The target was a PepSY domain-containing protein from Alphaproteobacteria.

Target sequence: MRTLFAAAVVAALTLTAAPQAFASGVTLTPETEAAIRTKLTAEGYDVSKIKTEDGLYEAYVRTKDGKKQELFLDQTLTVVRTKTQN

Starting antibody Fv, numbered sequentially along each chain: VH: EVQLLESGGGLVQPGGSLRLSCAASGFTFSRYRMNWVRQAPGKGLEWVSSISGDGSITYYADSVKGRFTISRDNSKNTLYLQMNSLRAEDTAVYYCAGGGSGDYGPVWGQGTTVTVSS VL: DIQMTQSPSSLSASVGDRVTITCRSSQRIAVFLNWYQQKPGKAPKLLIFVASKLQSGVPSRFRGSGSETDFTLTISGLQPEDSATYYCQQSLLYPLTFGGGTKVEIK

This is the structural model for those sequences.
Amino acid sequence: MRTLFAAAVVAALTLTAAPQAFASGVTLTPETEAAIRTKLTAEGYDVSKIKTEDGLYEAYVRTKDGKKQELFLDQTLTVVRTKTQN
Amino acid sequence: EVQLLESGGGLVQPGGSLRLSCAASGFTFSRYRMNWVRQAPGKGLEWVSSISGDGSITYYADSVKGRFTISRDNSKNTLYLQMNSLRAEDTAVYYCAGGGSGDYGPVWGQGTTVTVSS
Amino acid sequence: DIQMTQSPSSLSASVGDRVTITCRSSQRIAVFLNWYQQKPGKAPKLLIFVASKLQSGVPSRFRGSGSETDFTLTISGLQPEDSATYYCQQSLLYPLTFGGGTKVEIK
Repeated sequence: MRTLFAAAVVAALTLTAAPQAFASGVTLTPETEAAIRTKLTAEGYDVSKIKTEDGLYEAYVRTKDGKKQELFLDQTLTVVRTKTQN
Repeated sequence: EVQLLESGGGLVQPGGSLRLSCAASGFTFSRYRMNWVRQAPGKGLEWVSSISGDGSITYYADSVKGRFTISRDNSKNTLYLQMNSLRAEDTAVYYCAGGGSGDYGPVWGQGTTVTVSS
Repeated sequence: DIQMTQSPSSLSASVGDRVTITCRSSQRIAVFLNWYQQKPGKAPKLLIFVASKLQSGVPSRFRGSGSETDFTLTISGLQPEDSATYYCQQSLLYPLTFGGGTKVEIK
């Protein structure tokens, strides 16, 4: 791999200082689980299970229509990916 | 290195159209929600639209709903914003923003300027 | 929609000062609040997420606190490079909303 960027790497490059030791990326605690449940319940989801997957939080939810979804959240507790079952 | 680079801005008449692009590199693009955020001259930040990693779910601000369409092509690592029926109040710098697990924090591009004037 | 009110809209301070910026939401948002820094002509940069967690690479003089409706960003030992506009942003509900910004100037 080659470094292709100029020396003036800045805020847009938040960081490769990437502490590459962060293989999982997130840690599930009771506090974080409660926060995720609060967020997803406020969005109208029925939340059944929360775990970690591939460095993200993964929430198993149902929509108001009853459709099953998996929602993935990053360390900022932002939903970054959605996977719809069926 | 993680980068986002917007393009496609320009000068356009009211009622016109533009398509913005945001080229992503340095991370697994398809895993992350992406966003458009705009900033009118001298004003604060305004969220415009978001799209899930696989593109299946989209969200729009009320001010752009029905006129703007967010999309992505994960094979090209590119985010798009199709802007139709443009109005003077859409004049802004448009940023793409996203990314996000613990390996790479949220990333913003440098923005592309859209000017809507007669 | 959740309205975010920042205070003050601007301030002027000296290098080494402690600066406090507040953000109030129109409804309870638990800890779903981010802080961004934006320098003139540049894109915003994430400083703080989940109300109080420091983004990697951000100097420890930045601290976030608060929950529910009242949030604070504190800069302890203001530096020249901290001259910028600061925005809070709630991440609980769509539409995602930002505060009006606080411009910090070095005198």

None of these antibodies was made or assayed, so all structures and binding effects are predictions.

The first design changed heavy-chain arginine 33 to asparagine. It was predicted to bind better and became the parent sequence. Arg33 had rested against target Val79 and Val80, sharing a backbone hydrogen bond with Val80. In a shifted pose, Asn33 still touched Val80 and hydrogen-bonded to the Val79 backbone. A short polar side chain may suit this exposed backbone.

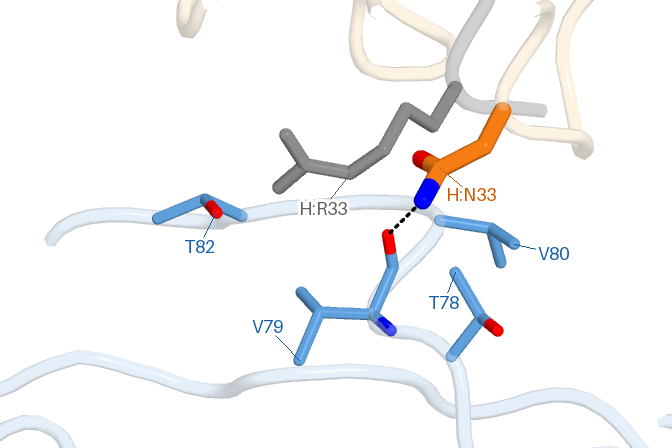
Heavy-chain arginine 33 (gray) to asparagine (orange), with target Val79 and Val80 (blue). Each close-up shows one of several predicted models, with close polar atoms joined by dashes; some don't hold up in repeat predictions, and the text doesn't count them.

Changing heavy-chain asparagine 33 to glutamine reduced predicted binding. The antibody could not be placed reliably, so it was unclear whether the extra methylene spoiled the bond to target Val79.

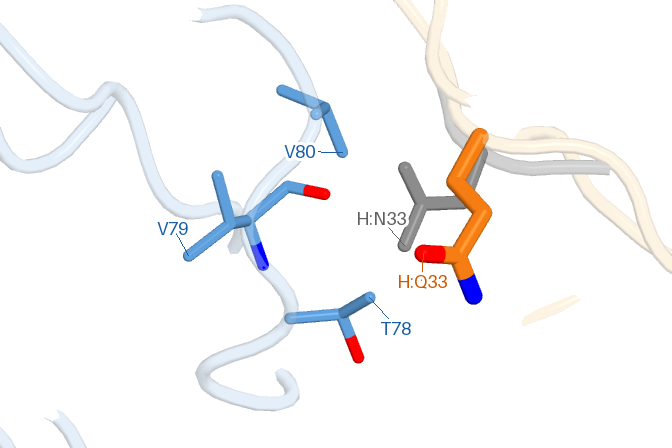
Heavy-chain asparagine 33 to glutamine, overlaid on the parent pose near target Val79 and Val80.

The next design combined heavy-chain serine 52 to leucine, light-chain phenylalanine 32 to leucine and light-chain leucine 92 to phenylalanine. It scored far above the parent sequence and replaced it. The pose shifted, and Leu52 met target Val79 and Val80, where serine had made no lasting contact. Phe92 extended its position's reach from target Lys39 to Thr38 and Ala42, while Leu32 kept target Lys39 and Leu77 but lost Ala35. Backbone hydrogen bonds also formed from Phe92 to target Lys39 and from heavy-chain Ser101 to target Gln75. Added hydrophobic packing probably helped, though no mutation was tested alone.

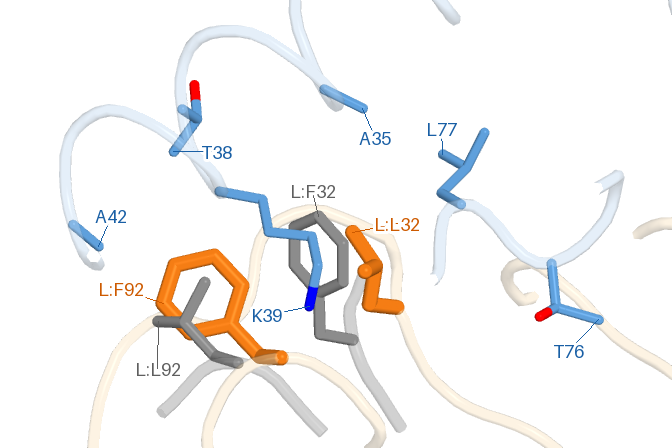
Light-chain leucine 92 to phenylalanine and phenylalanine 32 to leucine, near target Thr38, Lys39, Ala42 and Leu77.

Mutating light-chain phenylalanine 92 to histidine made the modelled interaction much weaker. The pose moved, and histidine only grazed target Lys39, Ala42 and Glu43. Its smaller, more polar ring apparently could not cover the helix as phenylalanine had.

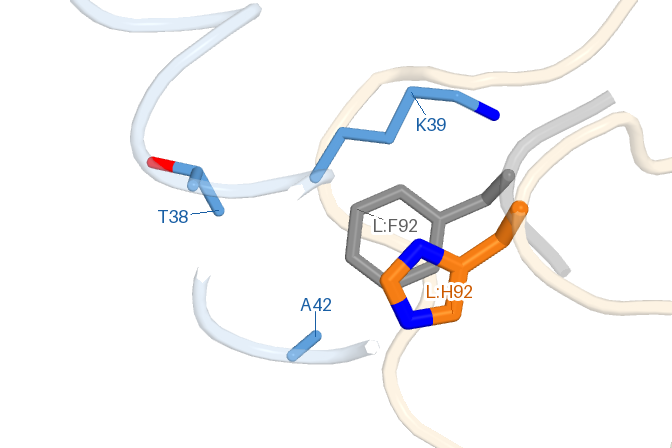
Light-chain phenylalanine 92 to histidine, beside target Thr38, Lys39 and Ala42.

Heavy-chain tyrosine 32 to phenylalanine, heavy-chain tyrosine 104 to glutamate and light-chain leucine 32 to methionine were together predicted to bind far worse. The heavy-chain positions kept their respective contacts with target Asp74 and Gln75, and Met32 added target Ala35, so the contacts did not explain the loss.

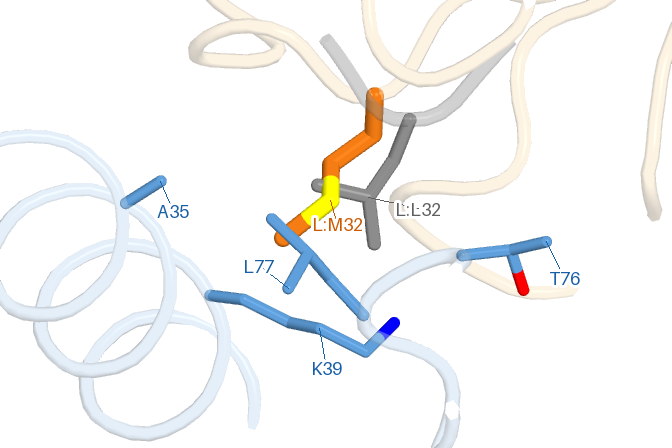
Light-chain leucine 32 to methionine, among target Ala35, Lys39 and Leu77.

Heavy-chain glycine 105 to serine was predicted to destabilize the complex. Glycine's faint contacts with target Gln75 and Thr76 disappeared. As the pose shifted, heavy-chain Arg31, Tyr32 and Leu52 lost target Asp54, Asp74 and Val80, respectively. The loop may depend on glycine's backbone freedom.

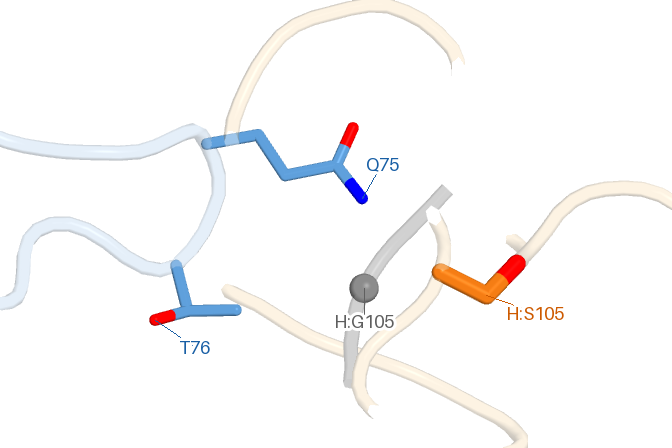
Heavy-chain glycine 105 to serine, near target Gln75 and Thr76.

With light-chain valine 50 changed to proline, predicted binding fell sharply. Valine had lain against target Thr76 and Leu77. Proline may have distorted the loop, but no dependable pose was available to show this.

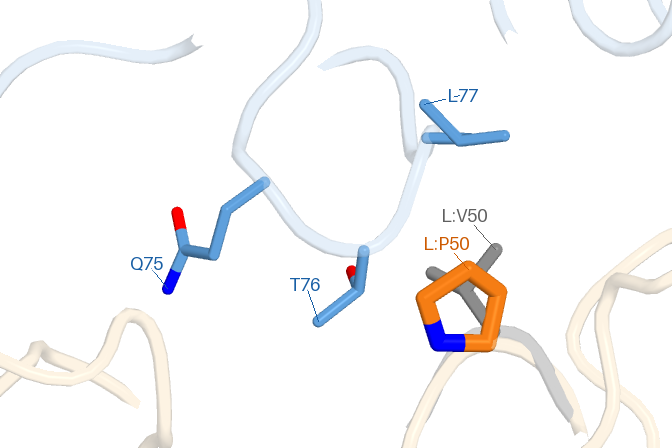
Light-chain valine 50 to proline, overlaid on the parent pose near target Thr76 and Leu77.

A design carrying heavy-chain glycine 53 to leucine, heavy-chain serine 101 to leucine and light-chain serine 91 to aspartate scored far below the parent sequence. The original residues had hydrogen-bonded through their backbones to target Val80, Gln75 and Lys39, respectively. The new pose was too uncertain to show which bonds survived.

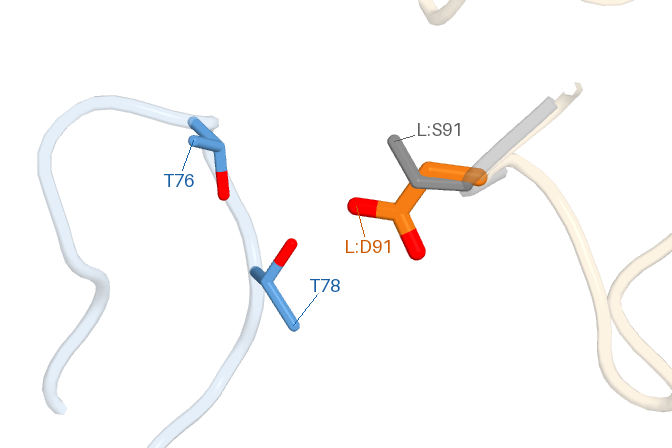
Light-chain serine 91 to aspartate, overlaid on the parent pose near target Thr76 and Thr78.

Three heavy-chain mutations, arginine 31 to glutamate, glycine 53 to proline and glycine 105 to serine, together weakened the modelled interaction. The pose shifted, and Glu31 lacked arginine's hydrogen bond to the target Asp54 backbone. Pro53 touched target Val80 without glycine's backbone bond, consistent with proline having no amide hydrogen. Ser105 had already been unfavorable alone, leaving the other mutations' share uncertain.

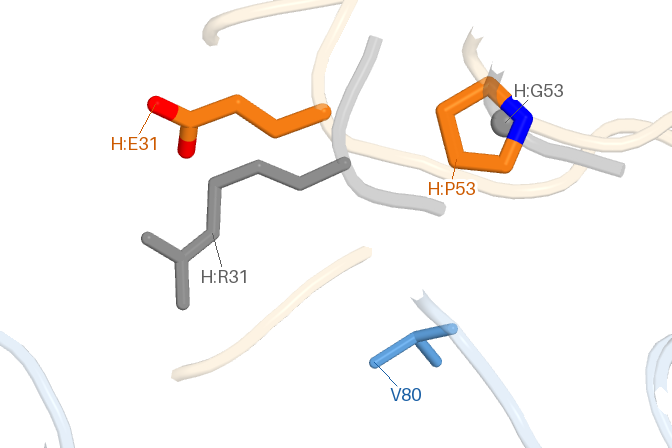
Heavy-chain arginine 31 to glutamate and glycine 53 to proline near target Val80, with the parent overlaid on the new pose.

Heavy-chain tyrosine 104 to leucine left predicted binding essentially unchanged and was not kept. The hydrogen bond to target Gln75 persisted, presumably because it used the antibody's backbone. Heavy-chain Tyr32 and Ser101 lost their contacts with target Asp74 and Gln75 at no evident cost.

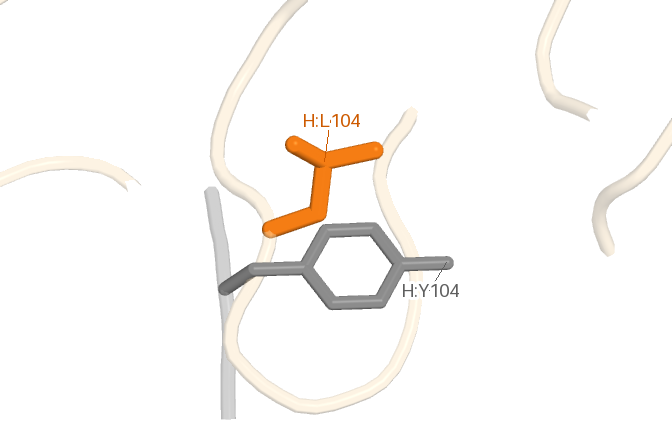
Heavy-chain tyrosine 104 to leucine, with no target residue near enough to draw.

On its own, heavy-chain glycine 53 to leucine was predicted to destabilize the complex greatly. Leucine touched target Val80 and Arg81, but the backbone bond to Val80 was lost, as were hydrogen bonds from heavy-chain Arg31 and Ser101. A side chain here probably pushed the two backbones apart, shifting the pose.

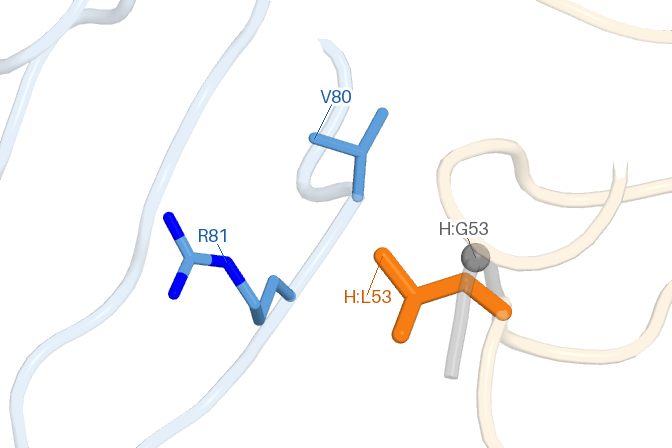
Heavy-chain glycine 53 to leucine, beside target Val80 and Arg81.

Light-chain tyrosine 94 to histidine improved predicted binding and was carried into the parent sequence. Tyrosine had made no consistent contact, whereas histidine brushed target Glu43. Elsewhere, heavy-chain Tyr32 moved from target Asp74 to Val80, and heavy-chain Asn33 gained a backbone bond to Val80. The benefit may therefore have been partly indirect.

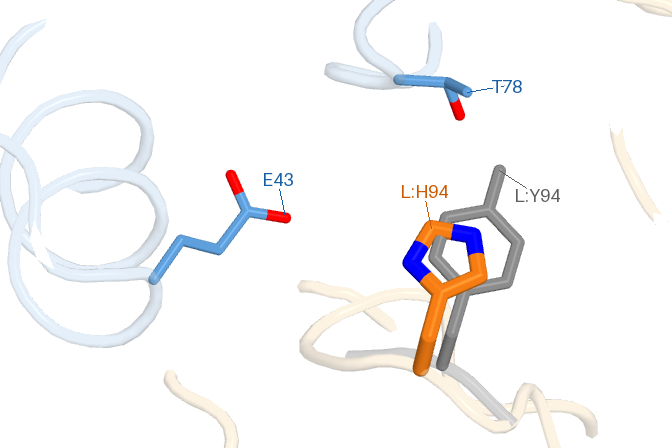
Light-chain tyrosine 94 to histidine, with target Glu43 and Thr78.

Combining heavy-chain isoleucine 57 to threonine, light-chain asparagine 34 to histidine and light-chain leucine 93 to isoleucine gave a design predicted to bind worse. His34 gained a hydrogen bond to the target Thr76 backbone, but Thr57 lost faint contacts with target Tyr45 and Thr82. Ile93 only skimmed target Glu43, where leucine had covered both Ala42 and Glu43. The lost packing may have outweighed the new bond.

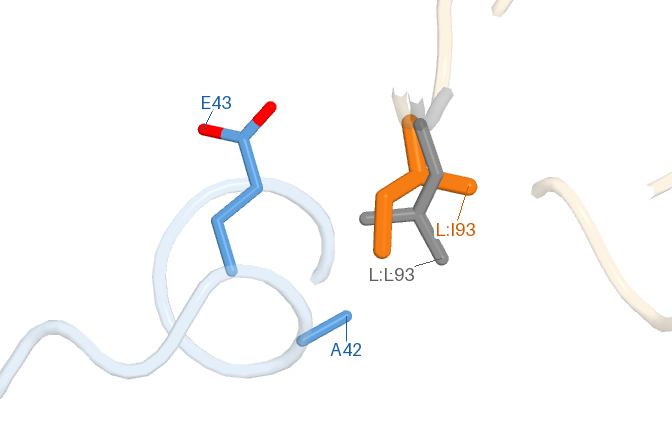
Light-chain leucine 93 to isoleucine, beside target Ala42 and Glu43.

Light-chain valine 31 to methionine scored below the parent sequence. Valine had scarcely reached target Ala35, while methionine lay against Glu31, Thr32 and Ala35. However, target Val80 lost its contact with heavy-chain Tyr32 and its backbone bond to heavy-chain Asn33, suggesting that packing on the helix came at the strand's expense.

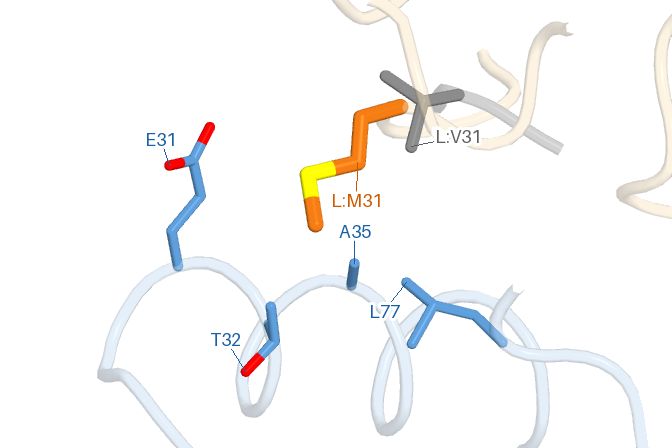
Light-chain valine 31 to methionine, near target Glu31, Thr32 and Ala35.

Heavy-chain tyrosine 32 to glycine, heavy-chain tyrosine 104 to tryptophan and light-chain phenylalanine 49 to tyrosine together reduced predicted binding. Tyr49 preserved the packing against target Gln75 and Thr76, but Gly32 lost target Val80 and Trp104 made no stable contact. The shifted pose also broke hydrogen bonds to target Val80 and Thr82, so a looser hold on the strand was a plausible cause.

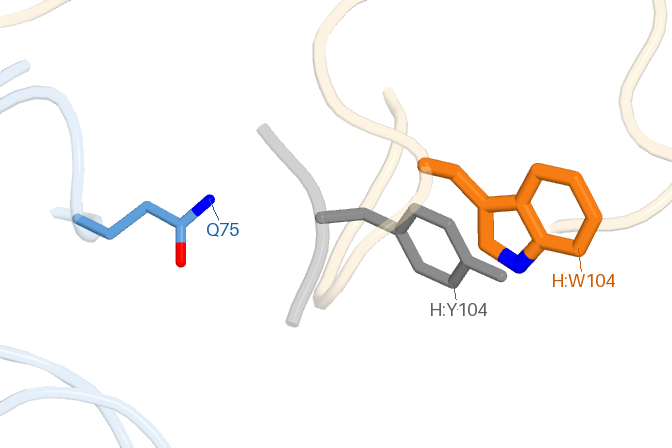
Heavy-chain tyrosine 104 to tryptophan, near target Gln75.

The best design carried heavy-chain Asn33 and Leu52 with light-chain Leu32, Phe92 and His94, and was predicted to bind far better than the starting antibody.

Final sequence: VH: EVQLLESGGGLVQPGGSLRLSCAASGFTFSRYNMNWVRQAPGKGLEWVSSILGDGSITYYADSVKGRFTISRDNSKNTLYLQMNSLRAEDTAVYYCAGGGSGDYGPVWGQGTTVTVSS VL: DIQMTQSPSSLSASVGDRVTITCRSSQRIAVLLNWYQQKPGKAPKLLIFVASKLQSGVPSRFRGSGSETDFTLTISGLQPEDSATYYCQQSFLHPLTFGGGTKVEIK

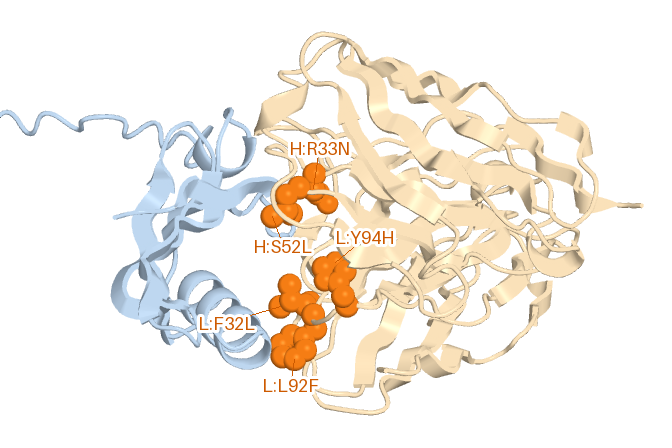
The final complex, with the target pale blue, the antibody pale orange and mutated side chains as orange spheres.

Overall, the predictions favored a heavy chain lying closely along target Val79 to Thr82. Compact Asn33 and Gly53 supplied backbone hydrogen bonds to Val80, Tyr32 and Leu52 provided hydrophobic packing, and polar Asp54 and Ser56 bonded to target Thr82. In the light chain, they favored hydrophobic Leu32, Phe92 and Leu93 against the target helix around Lys39 and Ala42, with His94 nearby, and Phe49 and Val50 over target Gln75 to Leu77.

The predictions disfavored replacing heavy-chain Gly53 or Gly105, lengthening heavy-chain Asn33 to glutamine, and placing methionine at light-chain 31, proline at 50 or histidine at 92. Extra contacts did not pay off when backbone bonds to target Val80 were lost along the way.